Designing a minibinder against NifX

The target is the putative dinitrogenase iron-molybdenum cofactor biosynthesis protein NifX from Pseudomonadota.

Target sequence: MGLQVAFATDDLKQVNQHFGATRQLAIYDIDPEAASLKEVAEFASEAMDGNENKLPVRLAALEGCAAVYCLAVGGSAAKQMLARGVNPVRLEHSAQIESLIRDIQHSMQGDPAPWMRRAADAESRRDPGRFEDMLEESWEE

Starting minibinder sequence: QRRARRDVRVTVTTADLEEILAVGKRLIAAGASYIVFRLEFADEDAILEIARELRRSFRPPFERGDLTIRLRLIDQ

The two are predicted to dock like this:
Amino acid sequence: MGLQVAFATDDLKQVNQHFGATRQLAIYDIDPEAASLKEVAEFASEAMDGNENKLPVRLAALEGCAAVYCLAVGGSAAKQMLARGVNPVRLEHSAQIESLIRDIQHSMQGDPAPWMRRAADAESRRDPGRFEDMLEESWEE
Amino acid sequence: QRRARRDVRVTVTTADLEEILAVGKRLIAAGASYIVFRLEFADEDAILEIARELRRSFRPPFERGDLTIRLRLIDQ
């Protein structure tokens, strides 16, 4: 079961950004034993003109993600993430994306976090035909 | 920013940095502020290299706060 996870970064190597001002999002598709980069989103720097709203474009990039790792996230952004099924994970310190992926994989294999379980439950509801195929084979008699 | 963001989606069959930069330059000159490059046949190293060069090459629009670029690998 694969999870799509975003990482707020400015060097594509570590999570070192606050979500609302992150320069990049690196988005990975993570399976228990493999992970692959699916997307890099590049955002404008913090300079703003009078009509720009930077939060919506960053939130839009999270479509399909189960979680986003960052150093900070505002309450409004977190609320919007949760409403979209995206769990914000706040880190106290910068951390290597590679290490975080390994931690996620270990959790998937052992004691999954609540957001991992919610993502897995959503996948099961979307694929009921899998069990139907197995039941059909059982009835070959 | 205007009511409607100018969203442009471009499919690139080759992860050729020079082509992506040329297309990006043309689209930005035409007023695009949100560009999704859909990459076929790209690996992780190619995506990372392109991401690094996009920021350097399009520095003024990124610094003015009016550009977003997404580099998305599409499945075959």
């Amino acid at each position: 079961m694969g999870l799509q996870v975003a990482f707020a970064t400015d060097d594509l190597k570590q999570v070192n950004q606050h979500f609302g001002a992150t320069r990049q999002l690196a988005i990975y598709d993570i399976d228990p034993e493999a992970a692959s980069l699916k997307e890099v989103a590049e955002f404008a720097s913090e300079a703003m003109d009078g009509n720009e709203n930077k939060l919506p474009v960053r939130l839009a990039a999270l479509e399909g993600c189960a979680a986003v790792y960052c150093l900070a996230v505002g309450g409004s952004a977190a609320k919007q993430m949760l409403a979209r099924g995206v769990n914000p994970v706040r880190l106290e310190h910068s951390a290597q994306i590679e290490s975080l992926i390994r931690d996620i994989q270990h959790s998937m294999q052992g004691d999954p976090a609540p957001w991992m379980r919610r993502a897995a439950d959503a996948e099961s509801r979307r694929d009921p035909g899998r069990f139907e195929d197995m039941l059909e084979e059982s009835w070959e008699e | 920013q205007r009511r409607a963001r100018r969203d442009v989606r471009v499919t690139v069959t080759t992860a050729d940095l020079e082509e992506i930069l040329a297309v990006g330059k043309r689209l930005i000159a035409a007023g695009a502020s949100y560009i999704v490059f859909r990459l076929e046949f790209a690996d992780e190293d190619a995506i990372l290299e392109i991401a690094r060069e996009l920021r350097r090459s399009f520095r003024p629009p990124f610094e003015r706060g009016d550009l977003t670029i997404r580099l998305r690998l599409i499945d075959q």

Every structure and every effect on binding described here comes from computation, not experiment.

Binder G65 sits in a loop, grazing target A44 and S45. Is G65->W a help, a hindrance, or neither? A large hindrance, by prediction. The tryptophan rests against target N51 and its backbone hydrogen-bonds to target K54, but binder F62 loses its hold on target F43 and S45. The added bulk probably displaces more useful contacts.

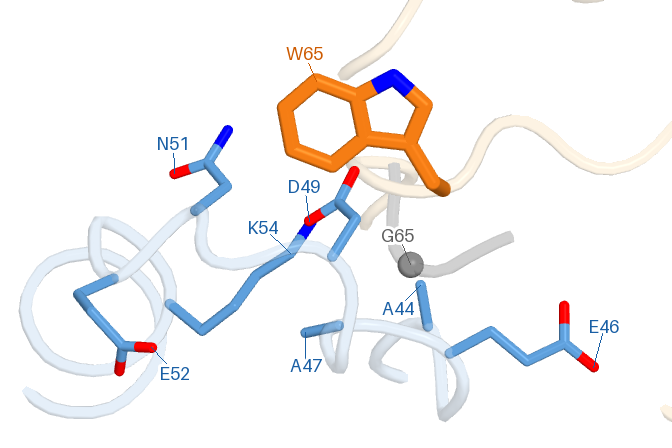
G65->W near target N51 and K54, with the old residue in gray, the new in orange and the target's in blue. The close-ups each come from a single predicted structure, whose polar contacts are dashed; only those that persist from model to model count as bonds in the text.

Binder E63, in the second helix, only brushes target S45. What verdict describes the predicted binding consequence of E63->P? Decline. Binder P60 now meets target S45 and E46, but binder F62 lets go of target E42, F43 and S45. Proline restricts the backbone and may distort the turn that positions F62.

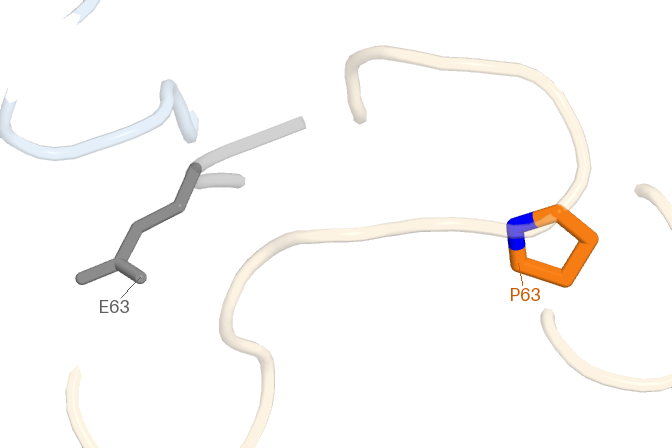
E63->P, with the old binder overlaid on the new pose and no target residue near enough to draw.

In the same helix, binder E44 lies against target L37. How does affinity respond to E44->R together with E63->D, beside target S45? Predicted affinity falls sharply. The arginine reaches target L12 and K13 and forms a salt bridge with target E98, while the binder shifts and its I47 and L48 leave target L37. The new charge pair may draw the helix out of place, though neither mutation is tested alone.

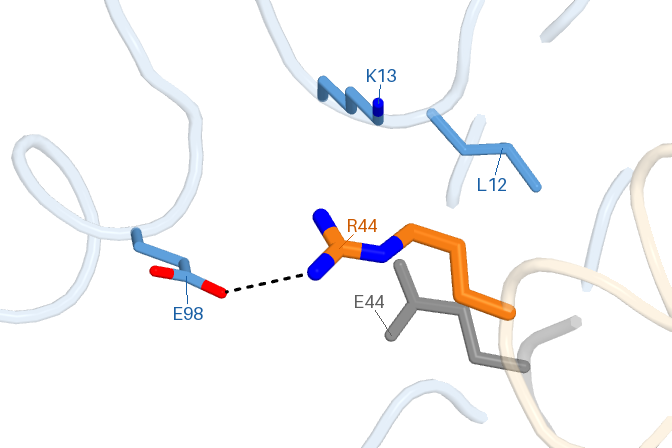
E44->R with target L12, K13 and E98, the old binder overlaid on the new pose.

Binder R72, on the third strand, forms a salt bridge with target E39. What is your verdict on R72->E? A major hindrance to modelled binding. The glutamate still touches target E39, so attraction has likely turned into repulsion.

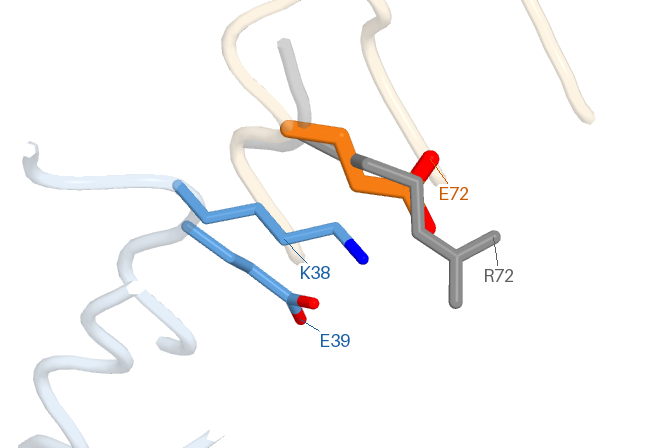
R72->E beside target K38 and E39.

Binder R70 also pairs with target E39 and lies against target A41 and A61. What does R70->E bring? Decline, and a steep one in predicted binding. The variant cannot be placed reliably on the target. Together with the previous result, this suggests that target E39 needs positive partners.

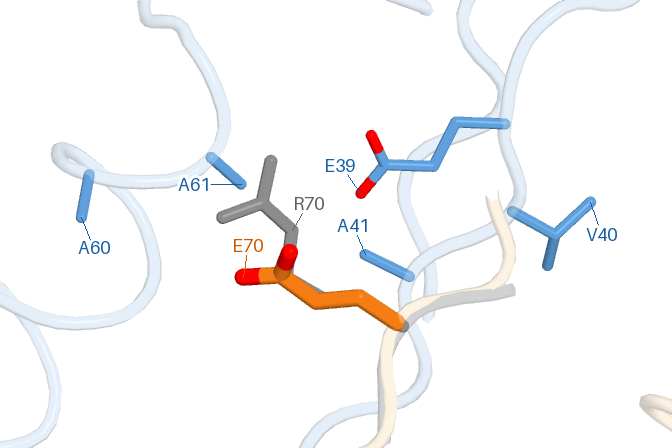
R70->E overlaid on the earlier pose, near target E39, A41 and A61.

Further along the strand, binder L73 shares a backbone hydrogen bond with target K38. What is the effect of L73->F on affinity? Computed affinity decreases. The bond survives and the ring contacts target K38 and E39, but the binder shifts, perhaps because a bulky aromatic fits poorly beside these charged residues.

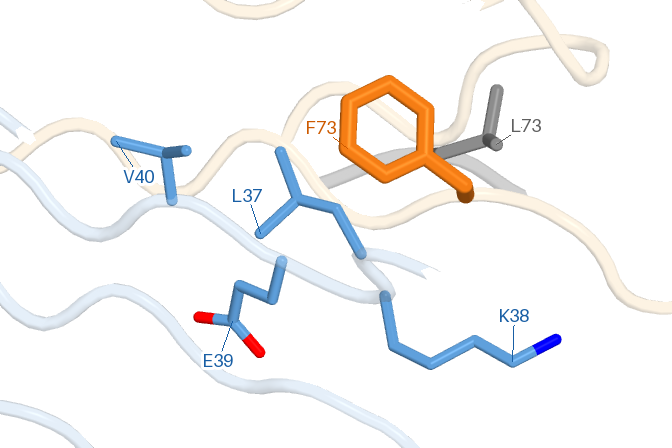
L73->F with target L37, K38, E39 and V40.

Binder E40, on the second strand, has no lasting target contact, while binder L48, in the second helix, touches target L12 and L37. Do E40->P and L48->I help, hinder, or do neither? They help predicted binding, and this variant becomes the working design. I48 keeps only target L12, binder E44 gains target Y28, and binder R52 and R59 approach like charges, target K13 and R23 respectively. The branched isoleucine may seat the helix better, or proline may stiffen the fold; their contributions cannot be separated.

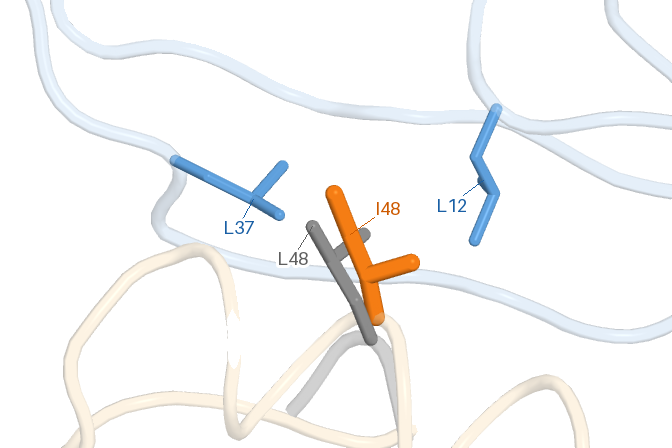
L48->I beside target L12 and L37.

Binder R52 now sits near target K13, and its helix neighbor R55 forms a salt bridge with target E42, bonds to the backbone of target D10 and lies near target R23. Which word fits R52->G with R55->E? Decline, a large one in computed binding. E55 pairs with target R23 but faces the negative E42, and binder A51 and D66 lose target V40 and K54 respectively. Reversing the charge seems to trade one repulsion for another, and glycine may loosen the helix.

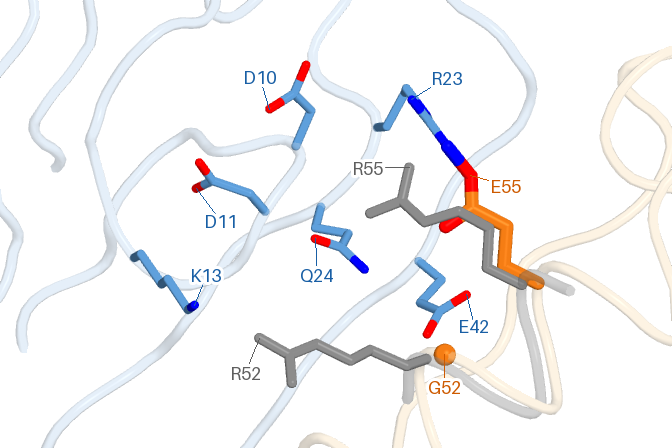
R55->E and R52->G among target D10, K13, R23 and E42.

Binder P60 makes no steady target contact, whereas the binder's loop residue D66 pairs with target K54. How do P60->G and D66->E affect affinity? There is no discernible predicted effect, and neither is kept. E66 merely skims target A44, so the lost salt bridge probably contributes little.

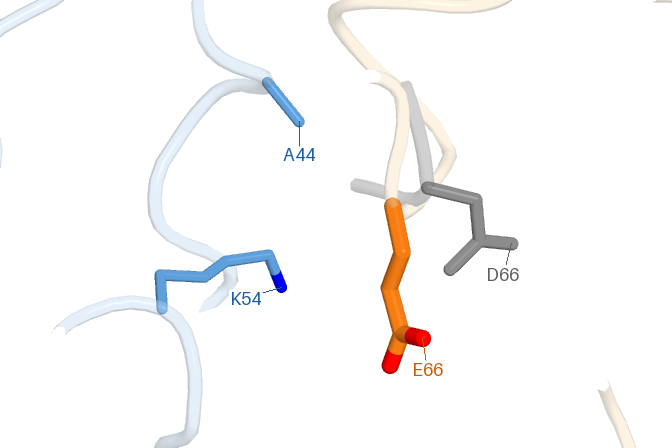
D66->E near target A44 and K54.

Binder R3 lies in a loop with no stable target partner. Would you call R3->P a help, a hindrance, or neither? Neither, really, as modelled, and the working design stands. Proline finds no partner either. The bridge from binder D66 to target K54 disappears again, apparently at little cost.

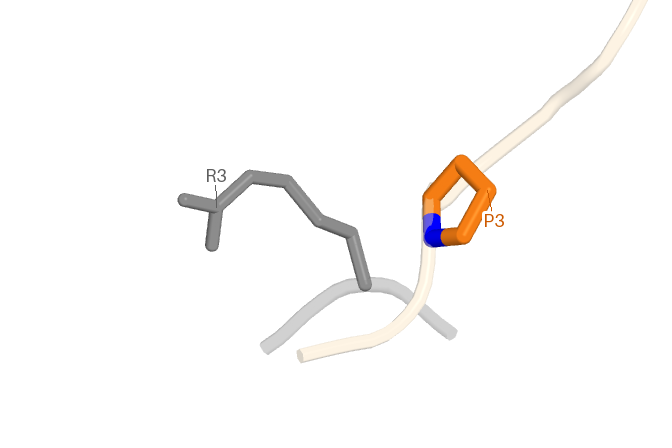
R3->P, with the old binder overlaid on the new pose and no target residue in range.

Binder L73 rests against target K38 in the working design, as well as bonding to its backbone. What verdict sums up L73->Q? Improvement in predicted binding, so the mutation is carried forward. Glutamine keeps both contacts and adds a hydrogen bond to target K38, although binder R72 retains only its salt bridge to target E39. A flexible polar amide likely suits this charged edge better than a hydrocarbon.

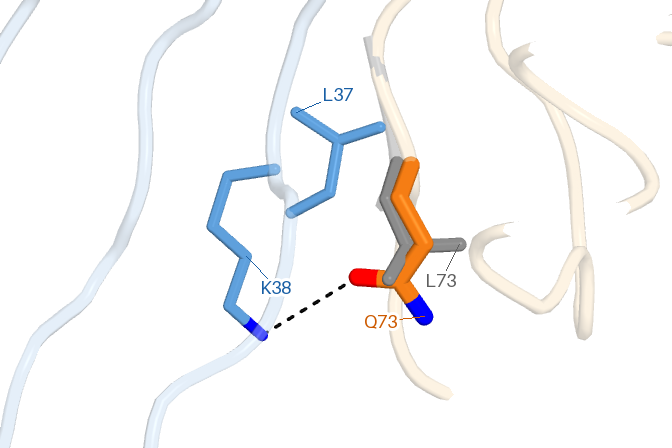
L73->Q beside target L37 and K38.

Binder I20, in the first helix, has no persistent contact with the target. What happens to affinity with I20->V? It is predicted to decrease. Valine makes no contact either, so the interface offers no explanation; the smaller side chain may support the binder's own fold less well.

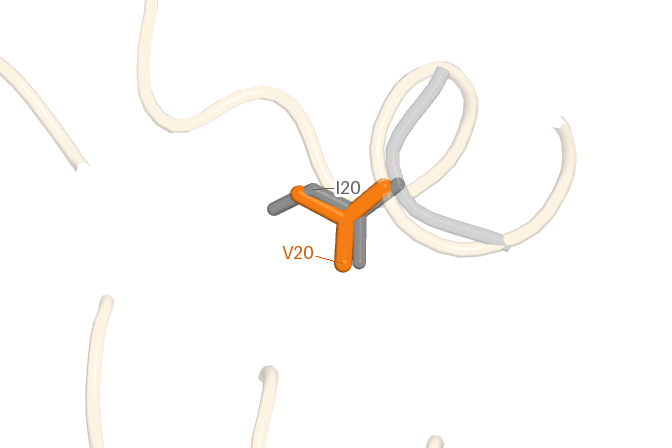
I20->V, with the old binder overlaid on the new pose and no target residue nearby.

Binder F62 lies against target E42 and F43 and bonds backbone to backbone with target S45, as the binder's loop residue L67 does with target A44. Are F62->H and L67->G a help, a hindrance, or neither? A severe hindrance, by prediction. No dependable bound arrangement emerges. A more polar ring and a floppier loop could each unsettle this end of the interface.

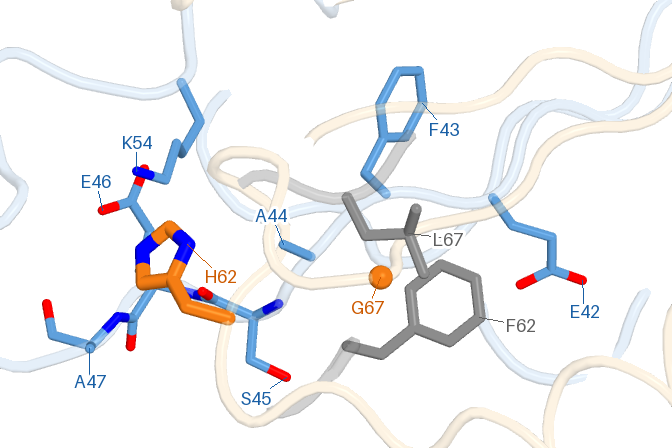
F62->H and L67->G overlaid on the earlier pose, near target E42, F43, A44 and S45.

Binder R5 is a loop residue without a steady partner, while binder I47 reaches from the second helix to target L37 and V40. How would you describe R5->I with I47->L? Decline, in modelled binding. L47 keeps only target L37, and binder T68 loses target V57, despite new contacts for binder R72 and Q73. Isoleucine's shape may fit this hydrophobic patch better, though R5->I could contribute.

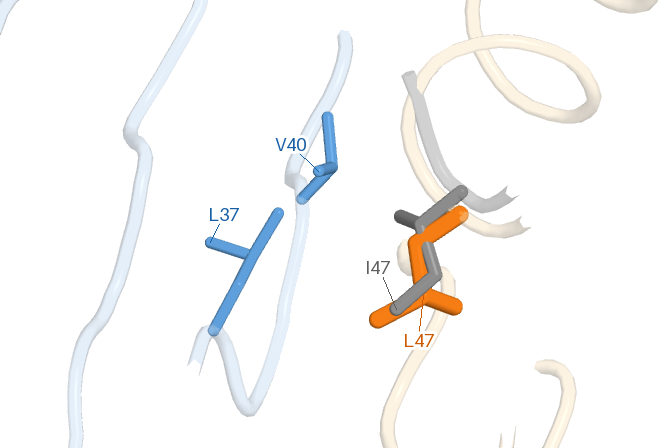
I47->L beside target L37 and V40.

Binder L71 pairs its backbone with target V40, next to the bridge from binder R72 to target E39. Where does affinity go with L71->F and R72->L? Far down, in the prediction. F71 keeps the backbone bond and leans on target V40, but L72 touches target E39 without offering a charge. The missing salt bridge is a likely cause, consistent with R72->E, although the larger ring may also matter.

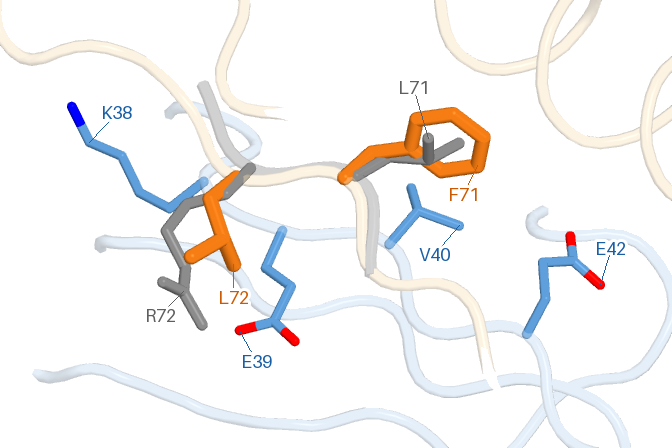
L71->F and R72->L with target K38, E39, V40 and E42.

Binder E44 now hydrogen-bonds to target Y28 and touches both it and L37, while binder R52 remains near target K13. What is your verdict on E44->A with R52->D? A hindrance to predicted binding. A44 hardly reaches target L37, D52 has no steady partner, and binder I47 loses target V40, though binder F41 gains target L37, K38 and E39. Losing the tyrosine contact may outweigh any relief from repulsion.

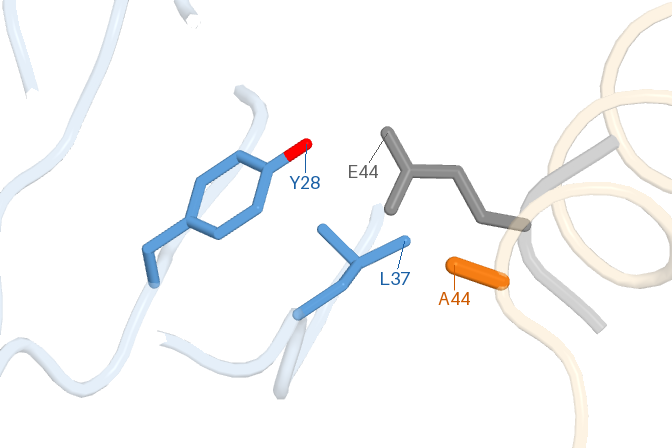
E44->A near target Y28 and L37.

On the third strand, binder T68 touches target F43 and V57, and binder Q73 hydrogen-bonds to target K38. Which word captures T68->L with Q73->V? Decline, and the predicted loss is large. L68 keeps the same partners, but V73 lacks the extra hydrogen bond and binder Y34 loses target V57. Removing the amide probably hurts, and leucine may crowd out the tyrosine.

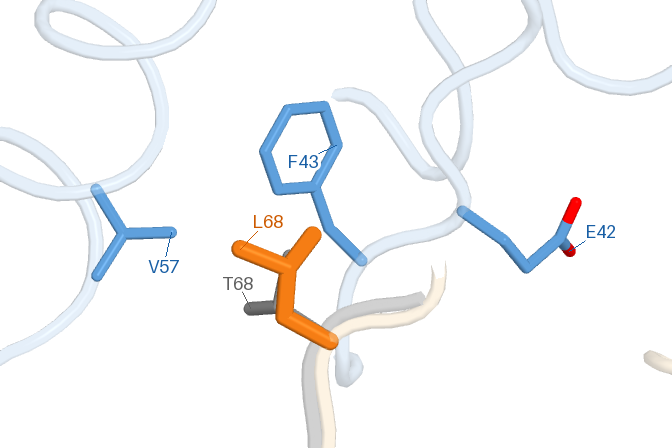
T68->L with target E42, F43 and V57.

Binder E63 still just grazes target S45, and binder L71 holds its backbone bond to target V40. What do E63->R and L71->Q do to affinity? Expected affinity drops greatly, and the variant has no reliable placement. With no contacts to inspect, one possibility is that a polar residue at binder position 71 destabilizes the pairing strand, but either mutation could be responsible.

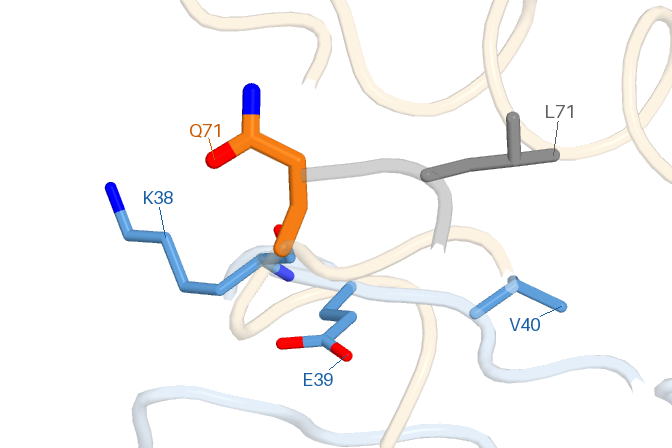
L71->Q overlaid on the earlier pose, near target K38, E39 and V40.

In the second helix, binder A51 lightly meets target L12, V40 and E42, while binder F62 engages target E42, F43 and S45. Do A51->S and F62->W help, hinder, or do neither? They hinder computed binding. S51 hydrogen-bonds to target Q24 and E42, but W62 has no lasting contact, and binder R55 loses the bonds it now makes to the backbone of target R23 and F43. Tryptophan may be too large for the place phenylalanine occupies, though serine's share is unknown.

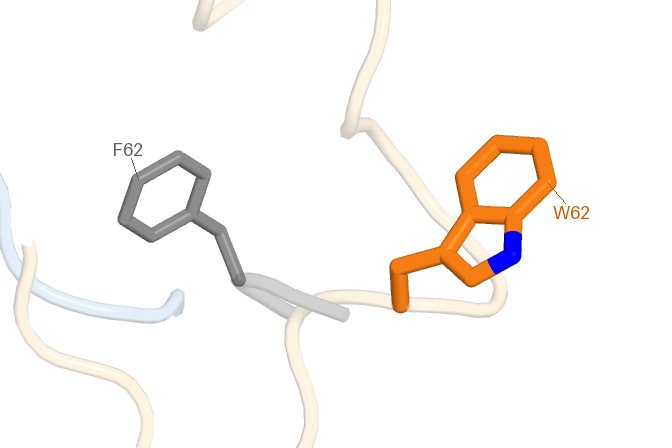
F62->W, with the old binder overlaid on the new pose and no target residue near enough to draw.

The best design overall carries E40->P, L48->I and L73->Q, and is predicted to bind better than the start, with a confidently modelled interface.

Final sequence: QRRARRDVRVTVTTADLEEILAVGKRLIAAGASYIVFRLPFADEDAIIEIARELRRSFRPPFERGDLTIRLRQIDQ

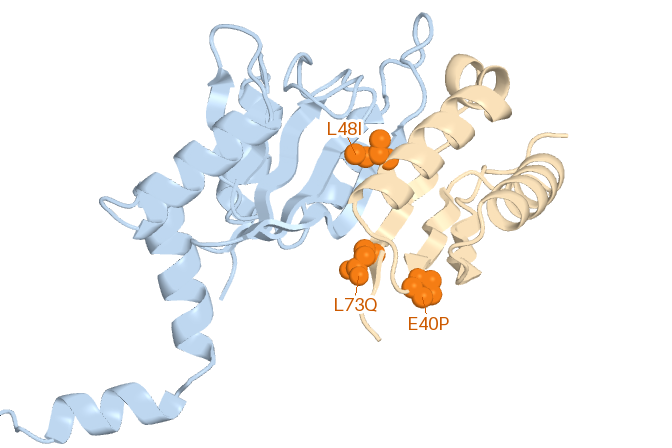
The final complex, with the target in pale blue, the binder in pale orange and the side chains changed from the start as orange spheres.

The predictions favor a binder that pairs a strand with the target's own, using the backbones of binder L67, I69, L71 and Q73 against target A44, E42, V40 and K38. Along that strand they favor arginines at 70 and 72 for target E39, and a polar hydrogen-bonding side chain such as glutamine at 73. On the binder's helix they favor phenylalanine at 62 and isoleucines at 47 and 48 over target L37, V40 and L12, with binder E44 meeting target Y28 and binder R55 meeting target E42. These helix preferences are less certain because they rest largely on paired mutations.

The predictions disfavor acidic residues facing target E39, bulky aromatics at binder positions 65 and 73, and changes that dislodge binder F62. They also discourage trimming binder I20, even though it lies outside the interface. The salt bridge to target K54 appears dispensable, and a new contact seldom pays when it displaces established ones.